# Side-chain swaps in a nanobody against a DUF370 protein

The target is a DUF370 domain-containing protein from Bacilli.

Target sequence: MFIHLGGDTVVSLKDVIVILNFDLDGHLTVTQEFLAYCQSKRQVVYISEETPKTVIVTKDKVYYSPISSITLKRRAMLTPGFENGIEINGD

Starting nanobody, numbered sequentially along the chain: DVQLVESGGGLVQPGGSLRLSCAASESISSSLSMAWYRQGPGEQRELVAVIFSKGRTYYADSVKGRFTISRDNAKNMVYLLMSNLRPEDTAVYYCNRLRHRPWGQGTQVTVSS

The predicted pose of the binder on its target:
């Protein structure tokens, strides 16, 4: 099962580790140490020139996506059996 | 915001085991992603392990297979079981939510013969 991250980018839901949000000040809502680890092990991909709304950490890549976490959550929830496989960091 | 208190550190010989504990002052562990981090002498703080809100775990390569993160929702605790410890595991260990927030004092782990 696949999820569309914007542009021409489609990924397998099984490969998604966590979806990260930005706070009101435009900063990612994770520790710098977590983001740094993820990016040190993966290719970083900006899907578009638009300001990203989410960051999607997968097995091989970190995607900066213009698609909101709300939209991505809705897309994933349309795929029964993968609800427990998608982690969205917003607490 | 809630306070997180790390404990369980100490001096241990190489190859030994140690269990670190993270106690929350309030209920934080039942639905939140939690992580352990460490900072060695003269080094930047680095990720060690994550337990995601849905229970899936993730480990830095340097500790995979040796460390286990877990939680006990009834006790509002997060643990890091460290096995087969090496001198390079010597660090101050911190627990935190996956999101950014102030760091606690941490707990010192020293692996030395």
């Amino acid at each position: 099962m696949f999820i569309h991250l914007g542009g021409d980018t489609v990924v397998s839901l099984k490969d998604v580790i966590v979806i990260l949000n930005f706070d009101l000040d435009g900063h990612l809502t994770v520790t710098q140490e977590f983001l740094a680890y993820c990016q040190s092990k993966r290719q970083v991909v900006y899907i578009s020139e638009e300001t990203p709304k989410t960051v999607i950490v997968t097995k091989d890549k970190v995607y900066y996506s213009p698609i909101s976490s709300i939209t991505l959550k809705r897309r994933a929830m349309l795929t029964p059996g993968f609800e427990n496989g998608i982690e969205i960091n917003g607490d | 915001d809630v306070q997180l208190v790390e404990s369980g550190g100490g001096l241990v010989q190489p190859g030994g085991s140690l269990r670190l504990s993270c106690a929350a002052s309030e209920s934080i562990s039942s639905s939140l992603s939690m992580a352990w981090y460490r900072q060695g002498p003269g080094e930047q703080r680095e990720l060690v392990a994550v337990i995601f809100s849905k229970g899936r775990t993730y480990y830095a390569d340097s500790v995979k297979g040796r460390f286990t993160i877990s939680r006990d929702n009834a006790k509002n605790m997060v643990y890091l079981l460290m096995s087969n410890l090496r001198p390079e595991d010597t660090a101050v260990y911190y627990c935190n939510r996956l999101r950014h927030r102030p760091w606690g004092q941490g707990t010192q782990v020293t692996v030395s013969s």

All structures and binding outcomes here are computed predictions, not measurements.

## 1. Binder positions 53 and 56

In CDR2, Ser53 hydrogen-bonds to target Glu87, while Arg56 rests on target Ile17 and bonds to the Ile17 and Gly85 backbones. Any binding benefit from serine 53 to glutamine plus arginine 56 to tyrosine?

Result: None, a large predicted liability. The mutant has no reliable placement, and neither swap can be singled out. The starting nanobody remains the working design.

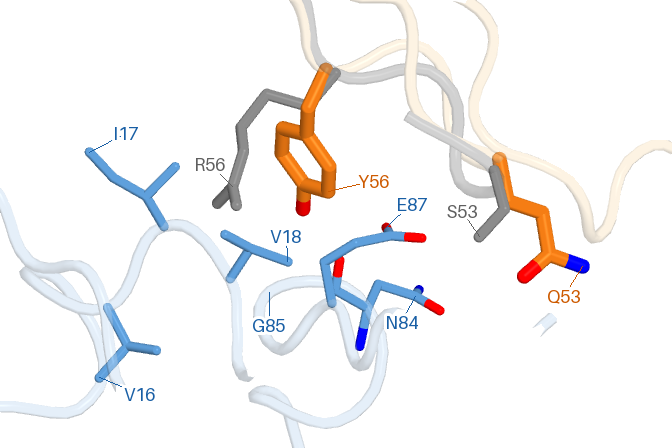
Glutamine 53 and tyrosine 56 overlaid on the earlier pose near target Ile17, Gly85 and Glu87, with old side chains gray, new ones orange and target residues blue. Here and below, any dashes link polar atoms that lie close in one sampled model; only those that persist from model to model count as bonds in the text.

## 2. Binder positions 32 and 99

Leu32 in CDR1 grazes target Asp91, and Arg99 in CDR3 skims the target's Thr29–Thr31 loop and Asn89. Leucine 32 to lysine with arginine 99 to serine: gain, loss or wash?

Result: A predicted gain, and both swaps are kept. Lys32 finds no lasting partner, Ser99 bonds to the target's Thr29 backbone, and binder Leu98 now packs against target Val30. The smaller serine may let CDR3 settle closer, though the credit belongs to the pair.

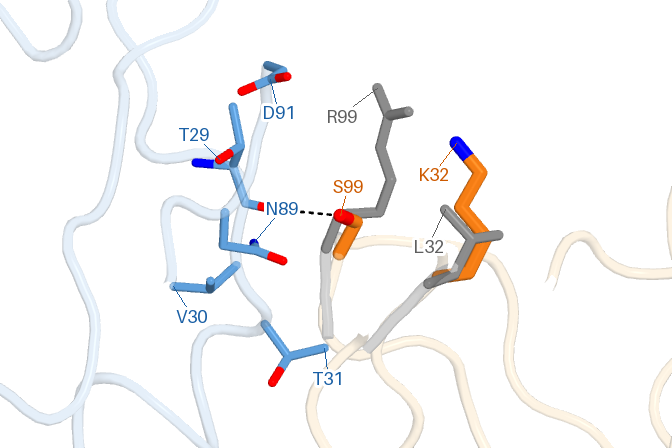
Lysine 32 and serine 99 with target Thr29, Val30, Thr31 and Asp91.

## 3. Binder position 100

His100 only brushes target Thr29, Val30 and Thr31. Would histidine 100 to glycine give a firmer hold?

Result: Yes, firmer in the model, and it joins the working design. Gly100 just grazes target Thr31, so new contacts do not explain the gain. Glycine may ease the loop's turn.

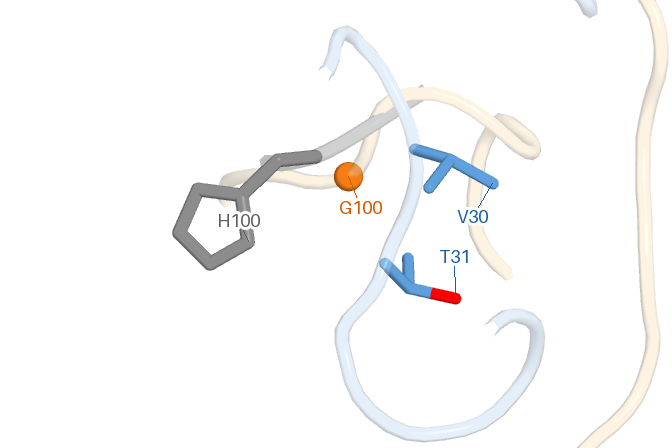
Glycine 100 beside target Val30 and Thr31.

## 4. Binder positions 33 and 98

Ser33 makes a backbone hydrogen bond with target Asp91. Leu98 packs against target Val30 and Phe34 and pairs backbones with Thr31. Does the binder do better with serine 33 to lysine and leucine 98 to glutamine?

Result: No, predicted binding is far worse. The nanobody docks differently, with both new residues bonding to the target's Tyr46 backbone. Losing the greasy leucine may have unseated it, but two things changed.

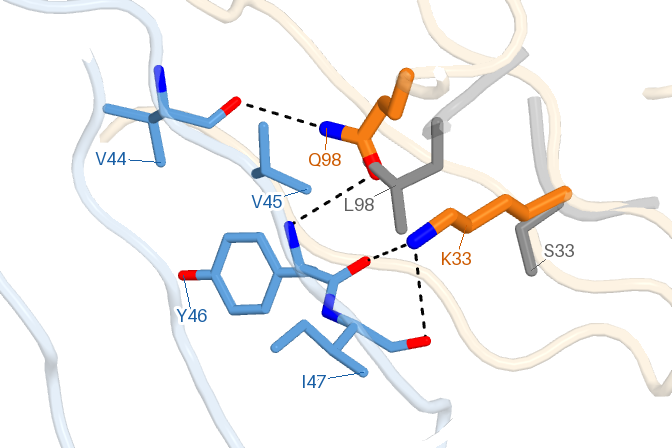
Lysine 33 and glutamine 98 near target Val44, Val45 and Tyr46, with the two binders superimposed.

## 5. Binder position 31

Ser31 in CDR1 scarcely reaches target Asp91. Does the serine 31 to histidine mutant bind less well than the working design?

Result: No, about as well by prediction. His31 has no stable partner, suggesting a peripheral position. Serine stays.

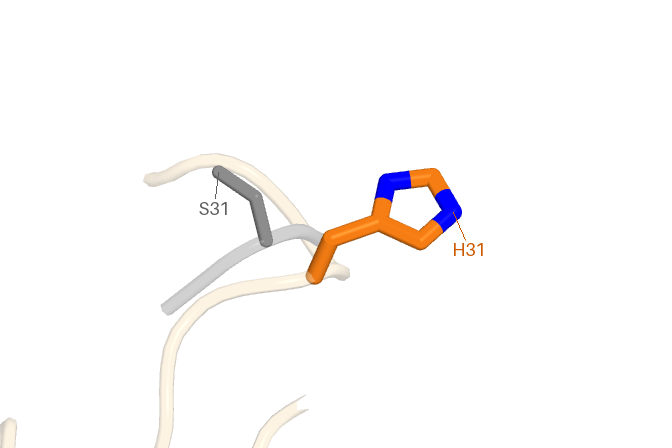
Histidine 31, with no target residue near enough to draw.

## 6. Binder position 58

Tyr58 in CDR2 lies against target Ile17 and Tyr37 and hydrogen-bonds to Arg42. Is there any benefit from tyrosine 58 to phenylalanine?

Result: Yes, a predicted benefit, and the swap is carried forward. The hydrogen bond goes, but the ring adds target Phe34 and Cys38 to its packing partners. Without the hydroxyl, it probably nestles better into this largely nonpolar patch.

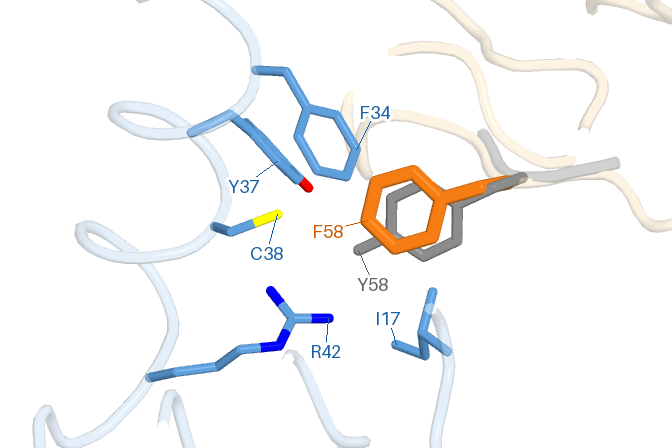
Phenylalanine 58 among target Ile17, Phe34, Tyr37, Cys38 and Arg42.

## 7. Binder position 53

Ser53 bonds to target Glu87 through both backbone and side chain. A quick check on serine 53 to alanine: gain, loss or wash?

Result: A predicted wash, so serine stays. Ala53 hardly meets Glu87, while binder Lys54 gains packing against target Ile86. The lost bonds may be worth little, or the new contact may offset them.

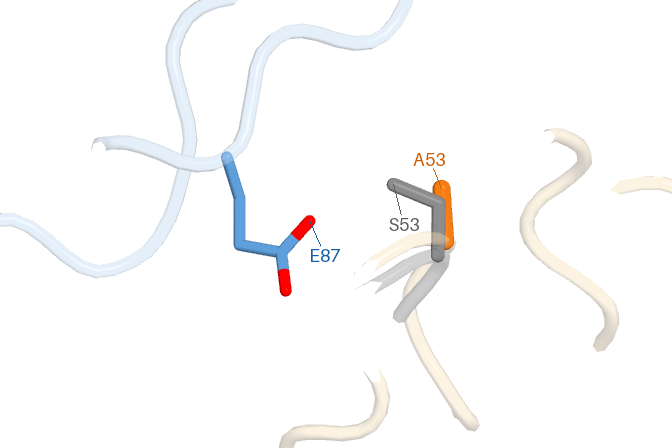
Alanine 53 beside target Glu87.

## 8. Binder positions 58 and 98

Both Phe58 and Leu98 press on target Phe34, and Leu98 also reaches target Val30 and Asn89. Would phenylalanine 58 to methionine with leucine 98 to tyrosine tighten the grip?

Result: No, the modelled grip is far weaker, with no dependable pose. Methionine lacks the flat ring and tyrosine may crowd the leucine's site, so either could be responsible.

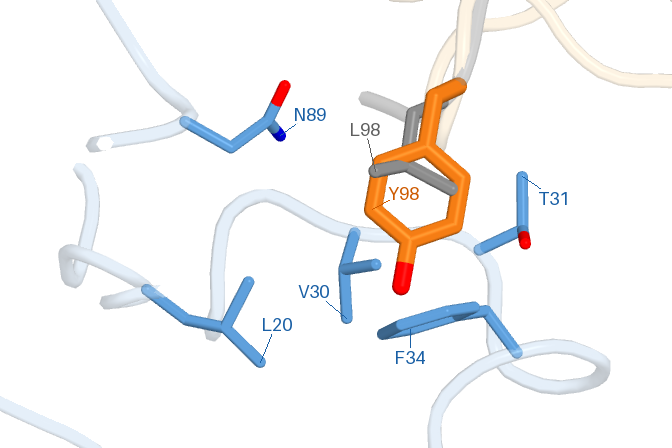
Tyrosine 98 overlaid on the earlier pose near target Val30, Thr31, Phe34 and Asn89.

## 9. Binder position 98

Leu98 combines packing against target Val30, Phe34 and Asn89 with a backbone bond to Thr31. Is binding better with leucine 98 to threonine?

Result: No, it is predicted to be much worse. Thr98 keeps the backbone bond and adds a hydrogen bond to Asn89, but loses the packing. Binder Phe58 also leaves target Phe34, which binder Phe52 picks up. A polar bond apparently cannot replace leucine's hydrophobic reach.

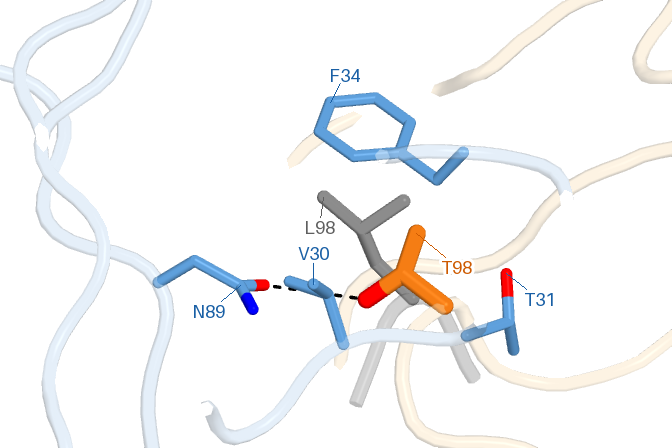
Threonine 98 with target Val30, Thr31, Phe34 and Asn89.

## 10. Binder positions 98 and 99

Beside Leu98 and its contacts with target Val30, Thr31, Phe34 and Asn89, Ser99 now only skims the target. Does leucine 98 to isoleucine with serine 99 to lysine weaken binding?

Result: Yes, greatly, according to the model. Ile98 retains Val30 and the Thr31 bond but misses Phe34 and Asn89, while Lys99 adds no firm contact. Isoleucine's earlier branching may fit poorly, though lysine could share the blame.

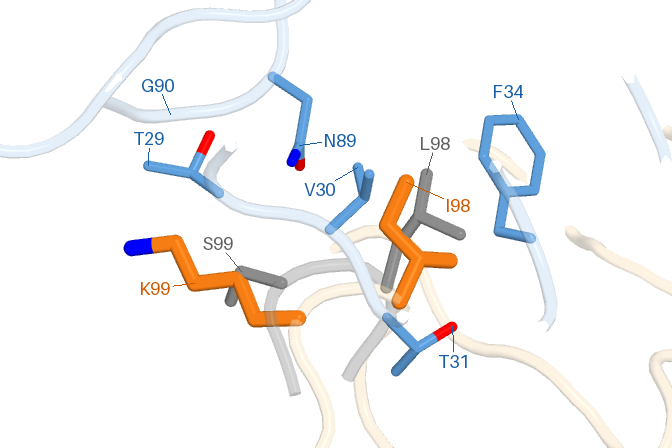
Isoleucine 98 and lysine 99 near target Thr29, Val30, Thr31, Phe34 and Asn89.

## 11. Binder position 52

Phe52 in CDR2 packs against target Ile17, Val18 and Glu87. Does phenylalanine 52 to valine bring any benefit?

Result: None, a large predicted liability. Val52 only grazes Ile17 and Glu87. Binder Ser53 and Arg56 each lose a hydrogen bond, though Ser33 gains bonds to Glu87. The large ring probably both fills this site and positions its neighbors.

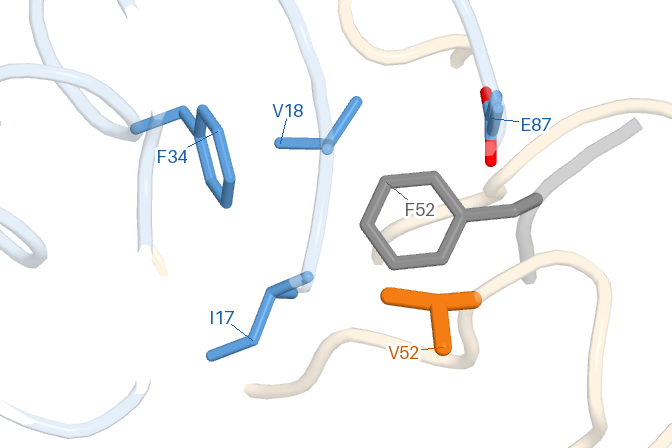
Valine 52 facing target Ile17, Val18, Phe34 and Glu87.

## 12. Binder positions 58 and 99

Phe58 contacts target Ile17, Phe34, Tyr37 and Cys38, while Ser99 lies lightly along the target's Thr29–Thr31 loop. Phenylalanine 58 to tyrosine with serine 99 to arginine restores two starting residues: gain, loss or wash?

Result: A large predicted loss. Tyr58 regains its bond to target Arg42 but packs only against Tyr37, and Arg99 leans on target Asp91. This agrees with mutants 2 and 6, without showing how the cost divides.

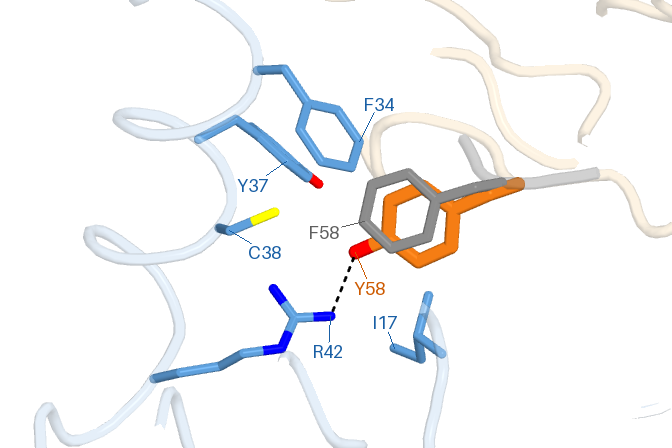
Tyrosine 58 with target Ile17, Phe34, Tyr37, Cys38 and Arg42.

## 13. Binder position 54

Lys54 lies against target Glu87 and bonds to it through the backbone. Would lysine 54 to arginine hold the target more firmly?

Result: No, about as firmly in the model, and lysine stays. Arg54 keeps both contacts and adds a bond to the target's Asn84 backbone. Either long, positive side chain seems adequate beside the glutamate.

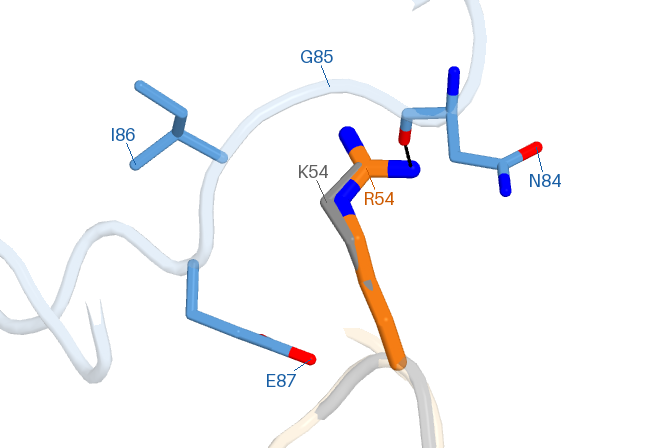
Arginine 54 near target Asn84 and Glu87.

## 14. Binder positions 52 and 100

Phe52 covers target Ile17, Val18 and Glu87, and Gly100 just reaches target Thr31. Does phenylalanine 52 to proline with glycine 100 to phenylalanine improve binding?

Result: No, the prediction is far worse and yields no trustworthy pose. Removing the aromatic ring from CDR2 and restoring bulk in CDR3 are both plausible causes.

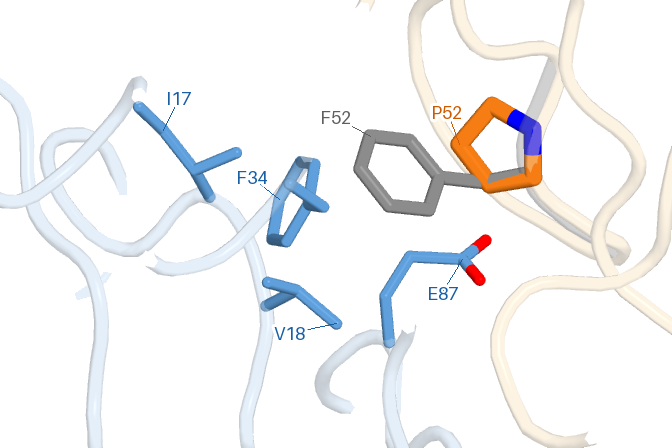
Proline 52 overlaid on the earlier pose near target Ile17, Val18, Phe34 and Glu87.

## 15. Binder position 32

Lys32 has no persistent contact with the target. Does the lysine 32 to threonine mutant bind less well?

Result: No, it is expected to bind about as well, and lysine stays. Thr32 also lacks a partner. This hints that the serine mattered more in mutant 2, although removing leucine may have helped.

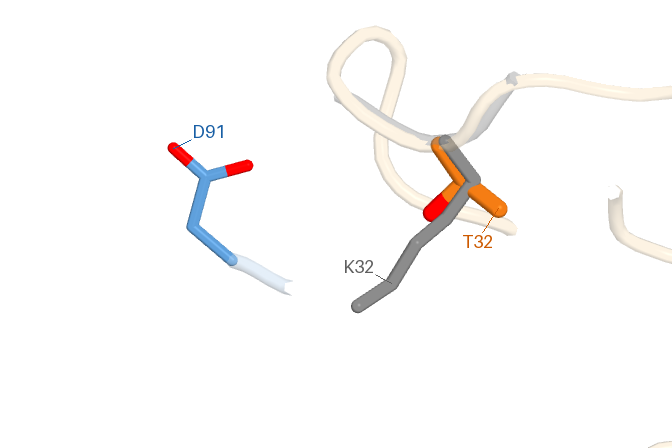
Threonine 32 with target Asp91.

## 16. Binder position 56

Arg56 rests on target Ile17 and hydrogen-bonds to its backbone. Any benefit from arginine 56 to tyrosine by itself?

Result: None, it is a major liability in the model. Tyr56 makes no lasting contact, and binder Phe52 and Lys54 lose their packing against target Glu87, despite some new contacts elsewhere. A rigid ring apparently cannot copy arginine's flexible reach to the backbone. This swap could account for mutant 1.

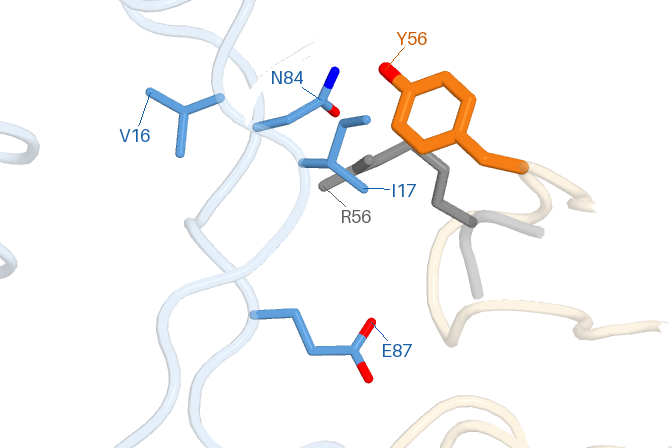
Tyrosine 56 near target Val16, Ile17, Asn84 and Glu87.

## 17. Binder position 98

Leu98 sits against target Val30, Phe34 and Asn89, its backbone paired with Thr31. Leucine 98 to glutamine alone: gain, loss or wash?

Result: A large predicted loss. The binder shifts to another pose, with Gln98 against target Val45 and Tyr46, much as in mutant 4. The polar amide probably suits the original hydrophobic site poorly.

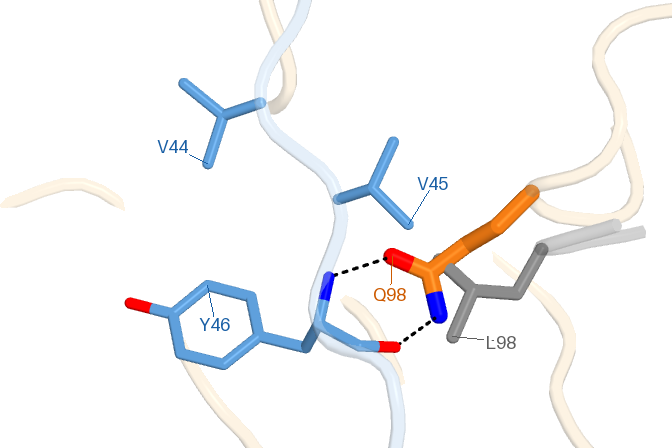
Glutamine 98 near target Val44, Val45 and Tyr46, with the two binders superimposed.

## 18. Binder position 55

Gly55 in CDR2 makes only glancing contact with target Glu87. Would glycine 55 to aspartate strengthen the hold?

Result: No, the predicted hold is about the same, and glycine stays. Asp55 has no regular partner. Binder Lys54 and Arg56 lose some packing, perhaps offset by a new bond from binder Ser33 to target Glu87.

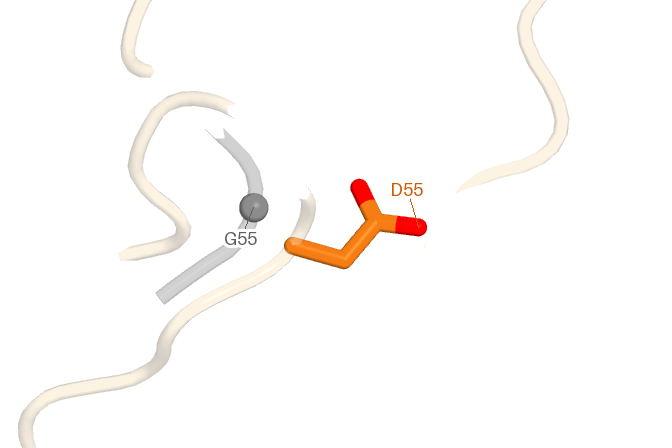
Aspartate 55, with no target residue within drawing range.

## The final design

The best design is mutant 6, carrying leucine 32 to lysine, tyrosine 58 to phenylalanine, arginine 99 to serine and histidine 100 to glycine. It is predicted to bind far better than the start, with a confidently modelled interface.

Final sequence: DVQLVESGGGLVQPGGSLRLSCAASESISSSKSMAWYRQGPGEQRELVAVIFSKGRTFYADSVKGRFTISRDNAKNMVYLLMSNLRPEDTAVYYCNRLSGRPWGQGTQVTVSS

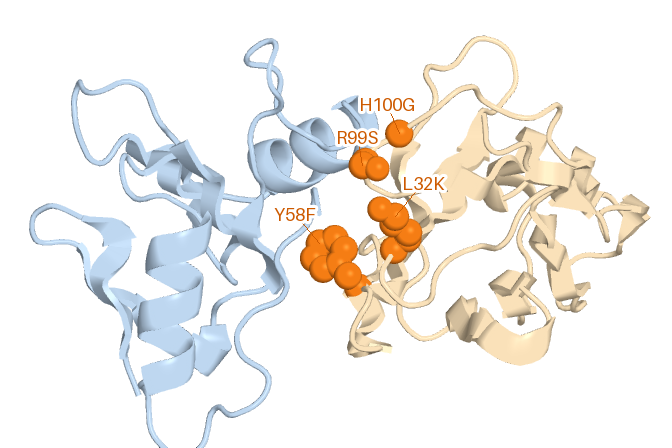
The final complex, with the target pale blue, the binder pale orange and side chains that differ from the start as orange spheres.

## What does this target want from a binder?

The predictions favor well-fitted hydrophobic side chains at three binder positions: phenylalanine at 52 against target Ile17 and Val18, phenylalanine at 58 against Ile17, Phe34, Tyr37 and Cys38, and leucine at 98 against Val30 and Phe34. They also favor arginine at 56, reaching the target's Ile17 backbone, glycine at 100 and probably a small residue at 99.

The binder's framework supplies further contacts, none tested by a swap. Tyr37, Arg45 and Trp103 meet target Glu33, Leu47 and Val50 cover target Phe34, and Asp61 forms a salt bridge with target Lys41. Binder positions 31, 32, 53, 54 and 55 each tolerate the single swap tried there.

The models argue against shrinking binder Phe52, putting tyrosine at 56, or making 98 polar. At both 58 and 98, they favor close nonpolar packing over an extra hydrogen bond.